# Mutations in a minibinder against a MogA/MoaB family protein

The target was a MogA/MoaB family molybdenum cofactor biosynthesis protein from Thermoproteota.

Target sequence: MRVGLVVTSDSVKKGLKRDEVTPLVEEVLARRGYRLVYRGVAGNDAAEVQLHVLRAIVEARADLVLVTGGTGPRPRDVSVDAVAALASRELPGIGEEFRRRSLRETRYALLSRASCFIVHGSLVAVSPGSPSAVKTMLEVLLEVAGHAVHELRRG

Starting binder sequence: NDRPITLKTVQILEAIVKKYAKKLEELGDDDDDVDDVKEKLSEAKTLLKKVTRIYKEQQAKAQ

A model of the two together, with the target as the first chain:
């Protein structure tokens, strides 16, 4: 499985904060024998998120793209809407399971718009940007992603 | 390229190219953001060219 990562953070993009998400994702993927085929850093801007997602799918041929950050309720939390605008379908059960697990750690998971979409035959999941949220979303995704990608490639 | 590229996606990329081209015109030559905007514009143009070609090929086959 080919995996892409889009880290959405103004601070990481500007070099003001260390990217703790990428090494976590690489470690989790390595345990499954997977590697990143694409990594991008976006600001909280819909065009930047969409550009990175489309590059991951079209140029890097990712089967699964994880977009981290931008899932809250504020107007500048654009990642879910940016991906949804590209999508043919949503898989809301992925977001539901993410929130169910995250509620064990924080009631503020209720404010997360995290979800998963189908974009040009690939899965694109959007999770909150914290390392714990990223780990939770990857655990949910990797339980079903192999089957889901197989189904998408069937036609 | 297992799924059809849609006209919507072409249009979104066209808007992205236009946005970054306009942003580049609005920046001063010594603005800290110039290099990033140039890179994004170049990446968007390259991707738009590829996506448009794929879309046109799909349309030709559907006829």
């Amino acid at each position: 499985m080919r995996v892409g990562l889009v880290v959405t953070s103004d601070s990481v993009k500007k070099g003001l904060k260390r990217d703790e998400v990428t090494p976590l994702v690489e470690e989790v993927l390595a345990r499954r024998g997977y590697r990143l085929v694409y990594r991008g850093v976006a600001g909280n801007d819909a065009a930047e998120v969409q550009l990175h997602v489309l590059r991951a799918i079209v140029e890097a041929r990712a089967d699964l793209v994880l977009v981290t950050g931008g899932t809250g309720p504020r107007p500048r939390d654009v990642s879910v809407d940016a991906v949804a605008a590209l999508a043919s379908r949503e898989l809301p059960g992925i977001g539901e399971e993410f929130r169910r697990r995250s509620l064990r750690e924080t009631r503020y998971a209720l404010l997360s718009r995290a979800s998963c979409f189908i974009v040009h035959g690939s899965l694109v999941a959007v999770s909150p940007g914290s390392p714990s949220a990223v780990k939770t979303m990857l655990e949910v995704l990797l339980e079903v992603a192999g089957h889901a990608v197989h189904e998408l490639r069937r036609g | 390229n297992d799924r059809p590229i849609t006209l919507k996606t072409v249009q979104i990329l066209e808007a992205i190219v236009k946005k970054y081209a306009k942003k580049l015109e609005e920046l001063g030559d010594d603005d800290d953001d110039v290099d990033d905007v140039k890179e994004k514009l170049s990446e968007a143009k390259t991707l738009l060219k590829k996506v448009t070609r794929i879309y046109k090929e799909q349309q030709a086959k559907a006829q």

All structures and binding effects described here were computed, and none was measured.

Step 1. With I5→E in place, predicted binding rose above that of the starting design. In the binder's first helix, I5 had rested against target H120. The glutamate kept that contact and added a hydrogen bond to the H120 backbone, which an isoleucine side chain cannot make and which probably helped. Contacts also shifted elsewhere: for example, binder K8 gained a hydrogen bond to the backbone of target A87, while binder A44 and V51 lost touch with target L51 and V58, respectively. The variant became the current lead.

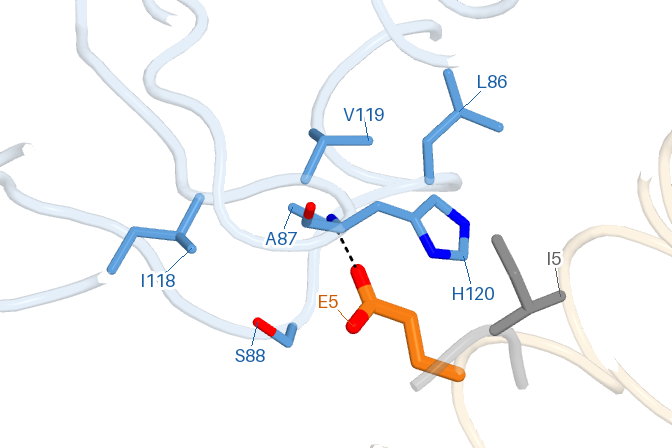
I5→E near target L86, A87, S88, I118, V119 and H120, with the old binder laid onto the new pose, the old side chain gray, the new one orange and target residues blue. Throughout, dashed lines are the polar contacts of just the one model drawn; the text follows the consensus of the predictions, so the two can differ.

Step 2. The E5→A variant, set against the current lead, was a weaker predicted binder. Alanine only grazed target H120 and lost the hydrogen bond to its backbone, suggesting that position 5 needed both reach and a polar tip to engage this loop. Binder R3 gained contact with target R61, including a backbone hydrogen bond, but this also brought two positive charges together. E5 was retained.

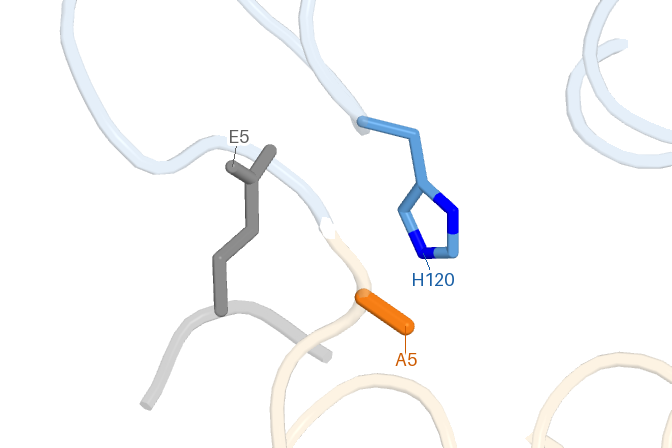
E5→A beside target H120, with the old binder laid onto the new pose.

Step 3. The bottom line on K8→F with L13→Y was much poorer predicted binding. In the first helix, binder K8 had donated hydrogen bonds to the backbone of target A85 and A87, and binder L13 had lain against target L54. The variant could not be placed on the target with confidence, so its contacts were unknown. Phenylalanine cannot replace those bonds, and tyrosine may have been too bulky beside L54, but the two effects could not be separated. Neither mutation was kept.

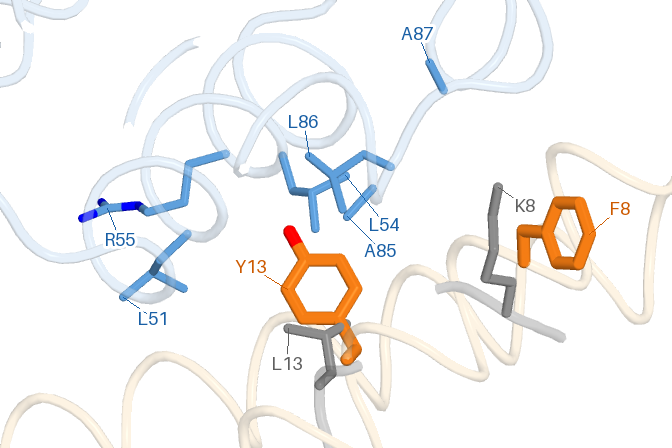
K8→F and L13→Y with target L51, L54, R55, A85, L86 and A87.

Step 4. When introduced into the current lead, K40→L had essentially no effect on predicted binding. In the binder's second helix, K40 had touched target E48 and L51, whereas leucine touched only E48. The lysine had formed no salt bridge with E48, which may explain why its charge was dispensable. The current lead was unchanged.

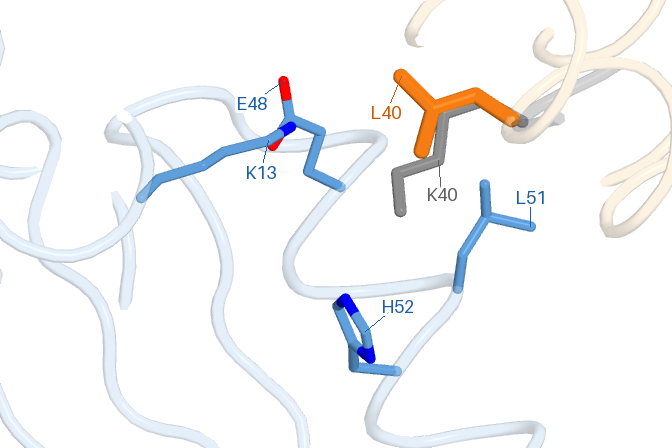
K40→L with target K13, E48, L51 and H52.

Step 5. With Y20→F and K40→L in place, predicted binding rose. In the first helix, binder Y20 had hydrogen-bonded to target D45 and leaned on target A47. Phenylalanine gave up the bond and lay against both A47 and E48 of the target, while binder L40 again touched E48. Binder A44 and V51 regained their contacts with target L51 and V58, although binder L47 left target L51 and binder K50 lost a salt bridge to target E59. Because K40→L alone had been neutral, the gain pointed to Y20→F, either by itself or in concert with L40. A ring without a hydroxyl may have settled more easily onto the nonpolar parts of A47 and E48. Both mutations were carried forward in the current lead.

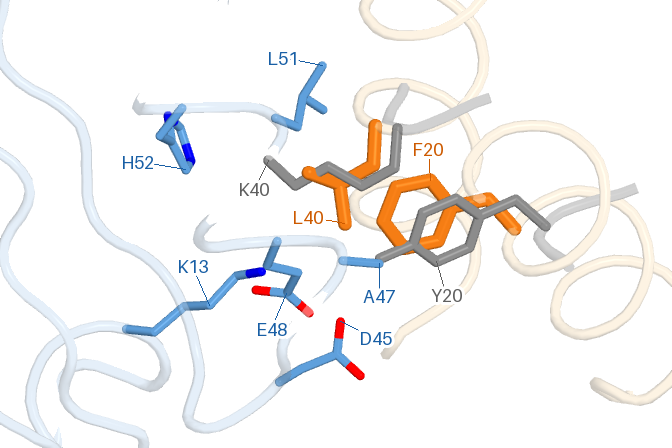
Y20→F and K40→L with target K13, D45, A47, E48, L51 and H52.

Step 6. The D2→E variant was predicted to bind about as well as the current lead. Position 2, at the start of the binder's first helix, made no lasting contact with the target as either residue, so the longer acid apparently had nothing to gain. The mutation was not kept.

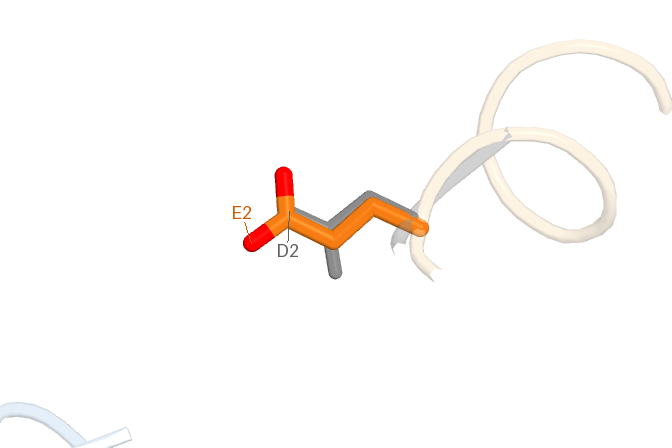
D2→E, with no target residue close enough to be drawn.

Step 7. For E43→D, the bottom line was that predicted binding was unaffected. In the second helix, binder E43 had lain alongside target R55 and formed a salt bridge with it, and aspartate did both as well. The long, flexible arginine could probably accommodate an acid of either length. The current lead kept E43.

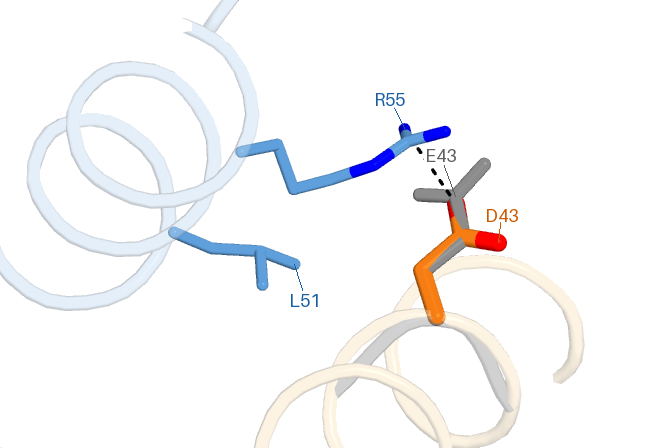
E43→D with target L51 and R55.

Step 8. When introduced together, E26→D and E43→D made no appreciable difference to computed binding. Position 26 in the binder's first helix did not engage the target before or after, and binder D43 again paired with target R55. Both mutations preserved charge, in keeping with the level result, and neither was adopted.

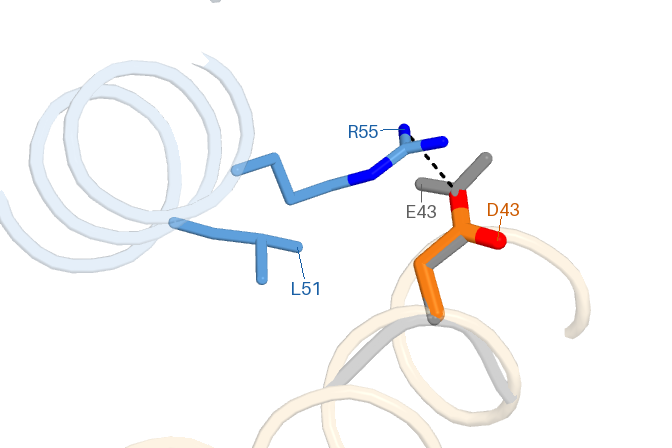
The E43→D mutation of this pair, with target L51 and R55.

Step 9. With D2→E and R3→M in place, predicted binding stayed level. Neither binder position held a stable contact with the target in either design. Although R3 had reached target R61 in the step 2 variant, it did not do so in the current lead, and its positive charge appeared unnecessary. Both mutations were set aside.

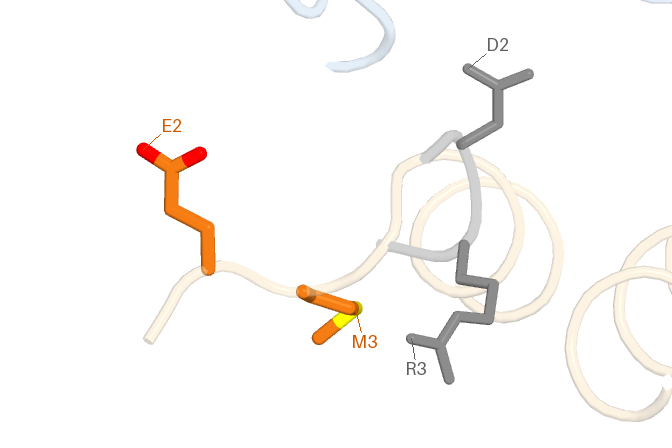
D2→E and R3→M, with the old binder laid onto the new pose and no target residue near enough to be drawn.

Step 10. The variant carrying E5→S and A44→W, set against the current lead, was a far weaker predicted binder. Serine lost the hydrogen bond to the backbone of target H120 and only brushed target L86, S88 and H120. In the second helix, binder A44 had touched target L51, and tryptophan reached target A47 as well. Elsewhere, binder F20 lost contact with target E48 and binder D36 lost its salt bridge to target K13, while binder K50 regained one to target E59. The short serine recalled the alanine of step 2, and the large indole may have displaced neighbouring parts of the interface, but neither mutation was tested alone. Both were dropped.

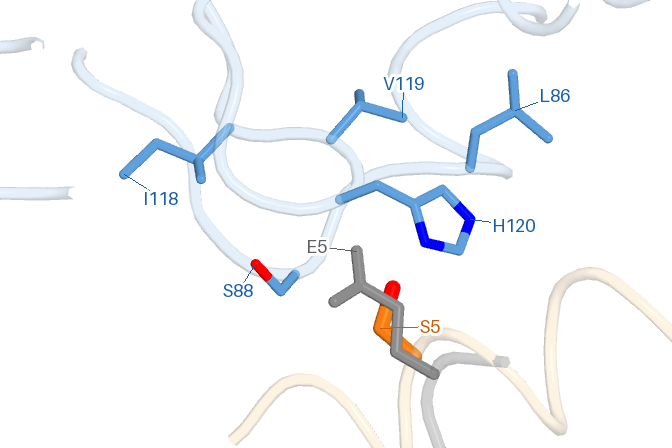
E5→S with target L86, S88, I118, V119 and H120.

Step 11. The net result of P4→A with E43→D was unchanged predicted binding. Neither proline nor alanine at binder position 4 engaged the target, and binder D43 preserved the salt bridge to target R55. Proline is often tolerated in the first turn of a helix, so replacing it may have offered little. The current lead stayed as it was.

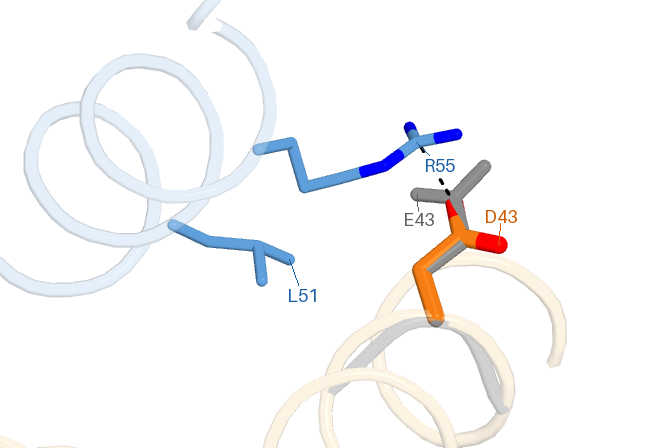
E43→D beside target L51 and R55.

Step 12. When introduced into the current lead, D36→L and L40→F impaired predicted binding. In the second helix, binder D36 had formed a salt bridge with target K13 while sitting near the like charge of target E48. Leucine removed both interactions and scarcely reached K13. Phenylalanine at binder position 40 kept the contact with target E48 and added target L51. The lost salt bridge may have outweighed the relief of repulsion, or the ring may have fitted poorly, and this pair could not distinguish the two. Neither mutation was kept.

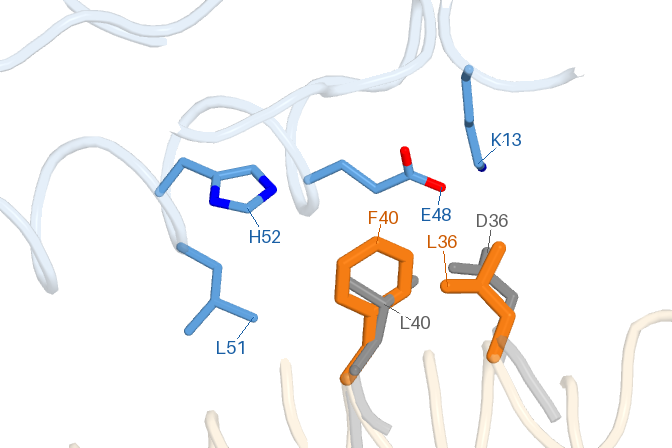
D36→L and L40→F with target K13, E48, L51 and H52.

Step 13. With Q11→H in place, modelled binding held steady. Position 11 lay in the binder's first helix, next to the interface residue I12, but neither glutamine nor histidine made a persistent contact with the target. That probably explained the indifference, and Q11 was retained.

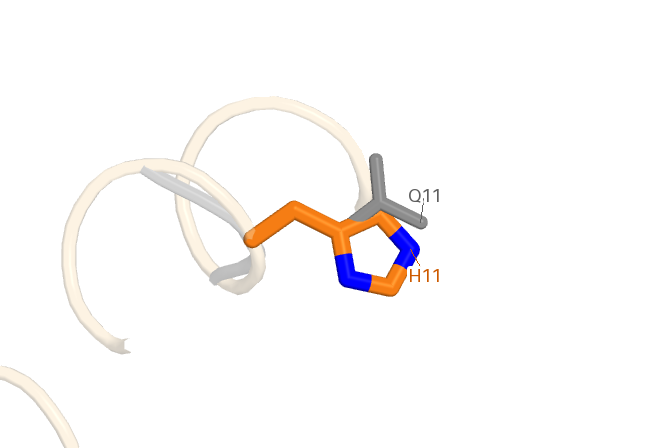
Q11→H, with no target residue close enough to be drawn.

Step 14. The variant with E25→A and E43→D was equivalent to the current lead in predicted binding. Binder position 25, in the first helix, had no regular partner on the target with or without its charge. Binder D43 once more stood in for glutamate against target R55. Neither mutation was carried forward.

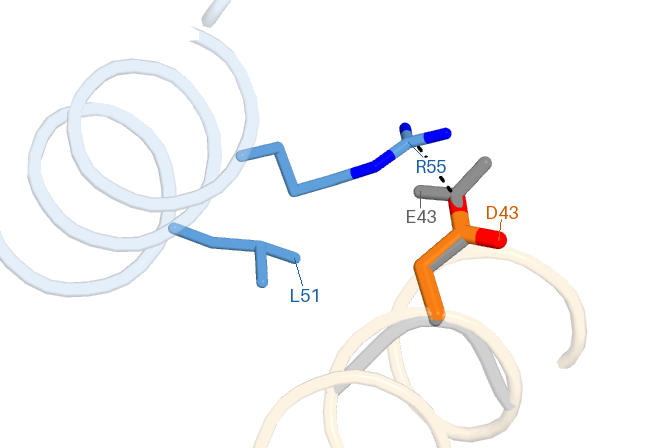
The E43→D site, with target L51 and R55.

Step 15. The bottom line on D32→E was no real change in predicted binding. In the binder's loop, D32 had made no lasting target contact. Glutamate just reached target K14, and neighbouring binder D33 gained a salt bridge to that lysine. Charge pairs on flexible, solvated loops often contribute little, which may have been the case here. The mutation was not adopted.

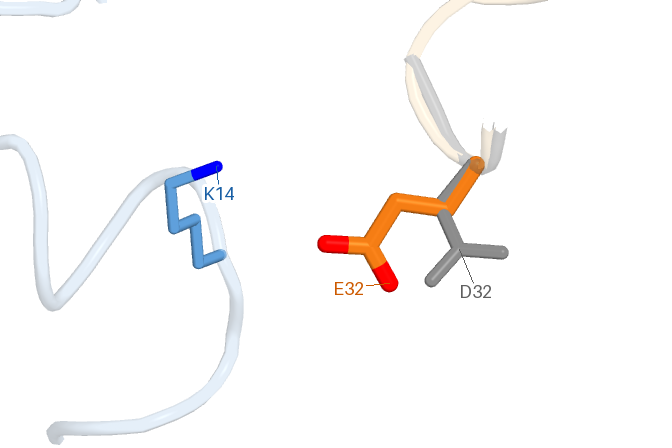
D32→E near target K14.

Step 16. When introduced into this binder, K8→I weakened predicted binding relative to the current lead. Lysine had hydrogen-bonded to the backbone of target A85 and A87, where a target helix gives way to a loop, whereas isoleucine made only glancing contact with A85. Exposed carbonyls at the end of a helix suit a long, positively charged donor, and a branched hydrocarbon cannot satisfy them. This single mutation suggested that those bonds mattered, and K8 stayed.

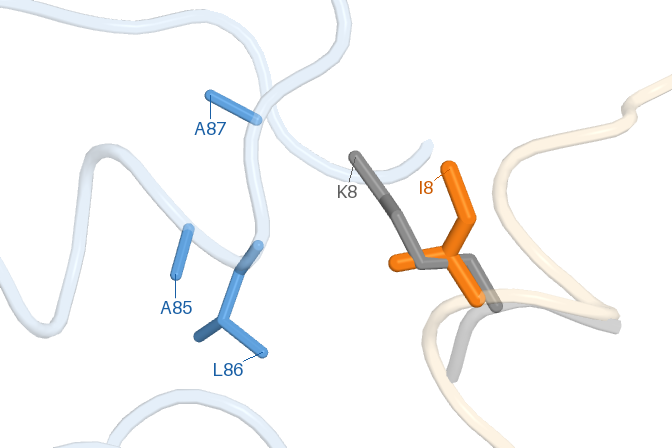
K8→I with target A85, L86 and A87.

Step 17. With K8→Q and A44→L in place, predicted binding fell sharply. Glutamine can donate hydrogen bonds, yet it reproduced neither of the lysine's and only skimmed target A85. Leucine at binder position 44 touched target L51, as alanine had. Elsewhere, binder E5 lost both its hydrogen bond and its packing with target H120, and binder F20 lost contact with target E48. Losing the lysine, adding bulk at position 44, or both may have shifted the binder on the target. Neither mutation was kept.

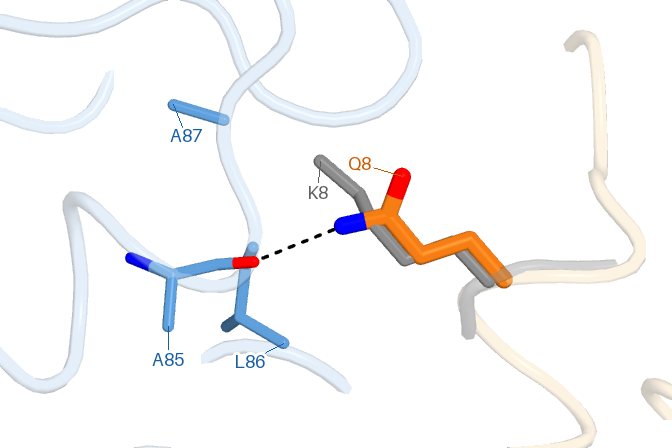
K8→Q with target A85, L86 and A87.

Step 18. The variant with E5→R and F20→L, set against the current lead, was a much weaker predicted binder. Arginine left target H120 to lie against target S88 and hydrogen-bond to the backbone of target A87, while binder K8 lost its own bond to A87, possibly through competition. Leucine at binder position 20 held neither of the ring's contacts with target A47 and E48, although binder L40 gained one with target L51. Both ends of the first helix's binding face were thus altered, and the loss could not be assigned to either mutation alone. Both were dropped.

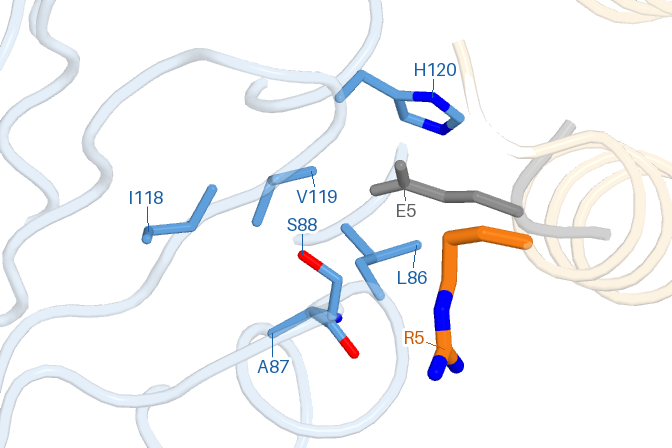
E5→R with target L86, A87, S88, I118, V119 and H120.

The best design overall was the one from step 5, carrying I5→E, Y20→F and K40→L. It was predicted to bind far better than the starting design, and its interface was modelled with confidence.

Final binder sequence: NDRPETLKTVQILEAIVKKFAKKLEELGDDDDDVDDVKELLSEAKTLLKKVTRIYKEQQAKAQ

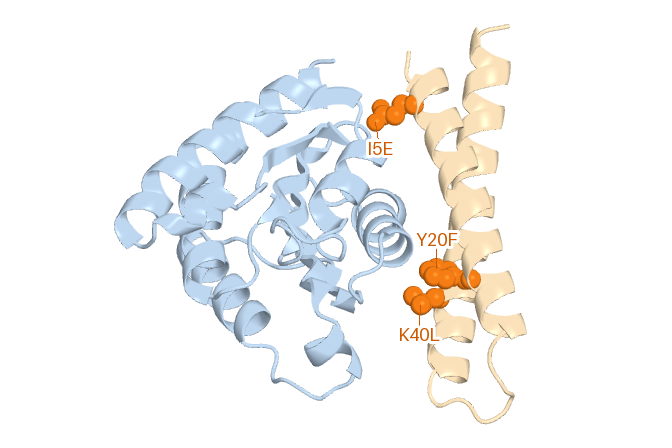
The whole final complex, with the target pale blue, the binder pale orange and the side chains that differ from the start as orange spheres.

On the binder's first helix, the predictions favored long polar side chains able to bond to the target's backbone: glutamate at position 5 for target H120, and lysine at position 8 for target A85 and A87. Single mutations supported both choices. At position 20 they favored phenylalanine, lying against target A47 and E48. Between these sites, binder T9 and L13 met target L54, with T9 also bonding to target H120, while binder I12 met target L86, binder I16 met target A47 and binder K19 paired with target D45. None of those was mutated alone, so their roles rested on the modelled contacts.

On the second helix, the predictions accepted either acid at binder position 43 opposite target R55, and lysine or leucine at position 40. More tentatively, since the evidence came from paired mutations, they favored an acid at position 36 for target K13 and a small residue at position 44 against target L51. Binder L47, K50 and V51, which were never varied, covered the patch around target V58.

The predictions argued against shortening E5 or replacing K8 with a nonpolar residue. They also disfavored the combinations that enlarged A44, exchanged D36 and L40 for leucine and phenylalanine, or reversed the charge at position 5 while removing the ring at position 20. Mutations at binder positions 2, 3, 4, 11, 25, 26 and 32, outside the main interface, brought no predicted gain.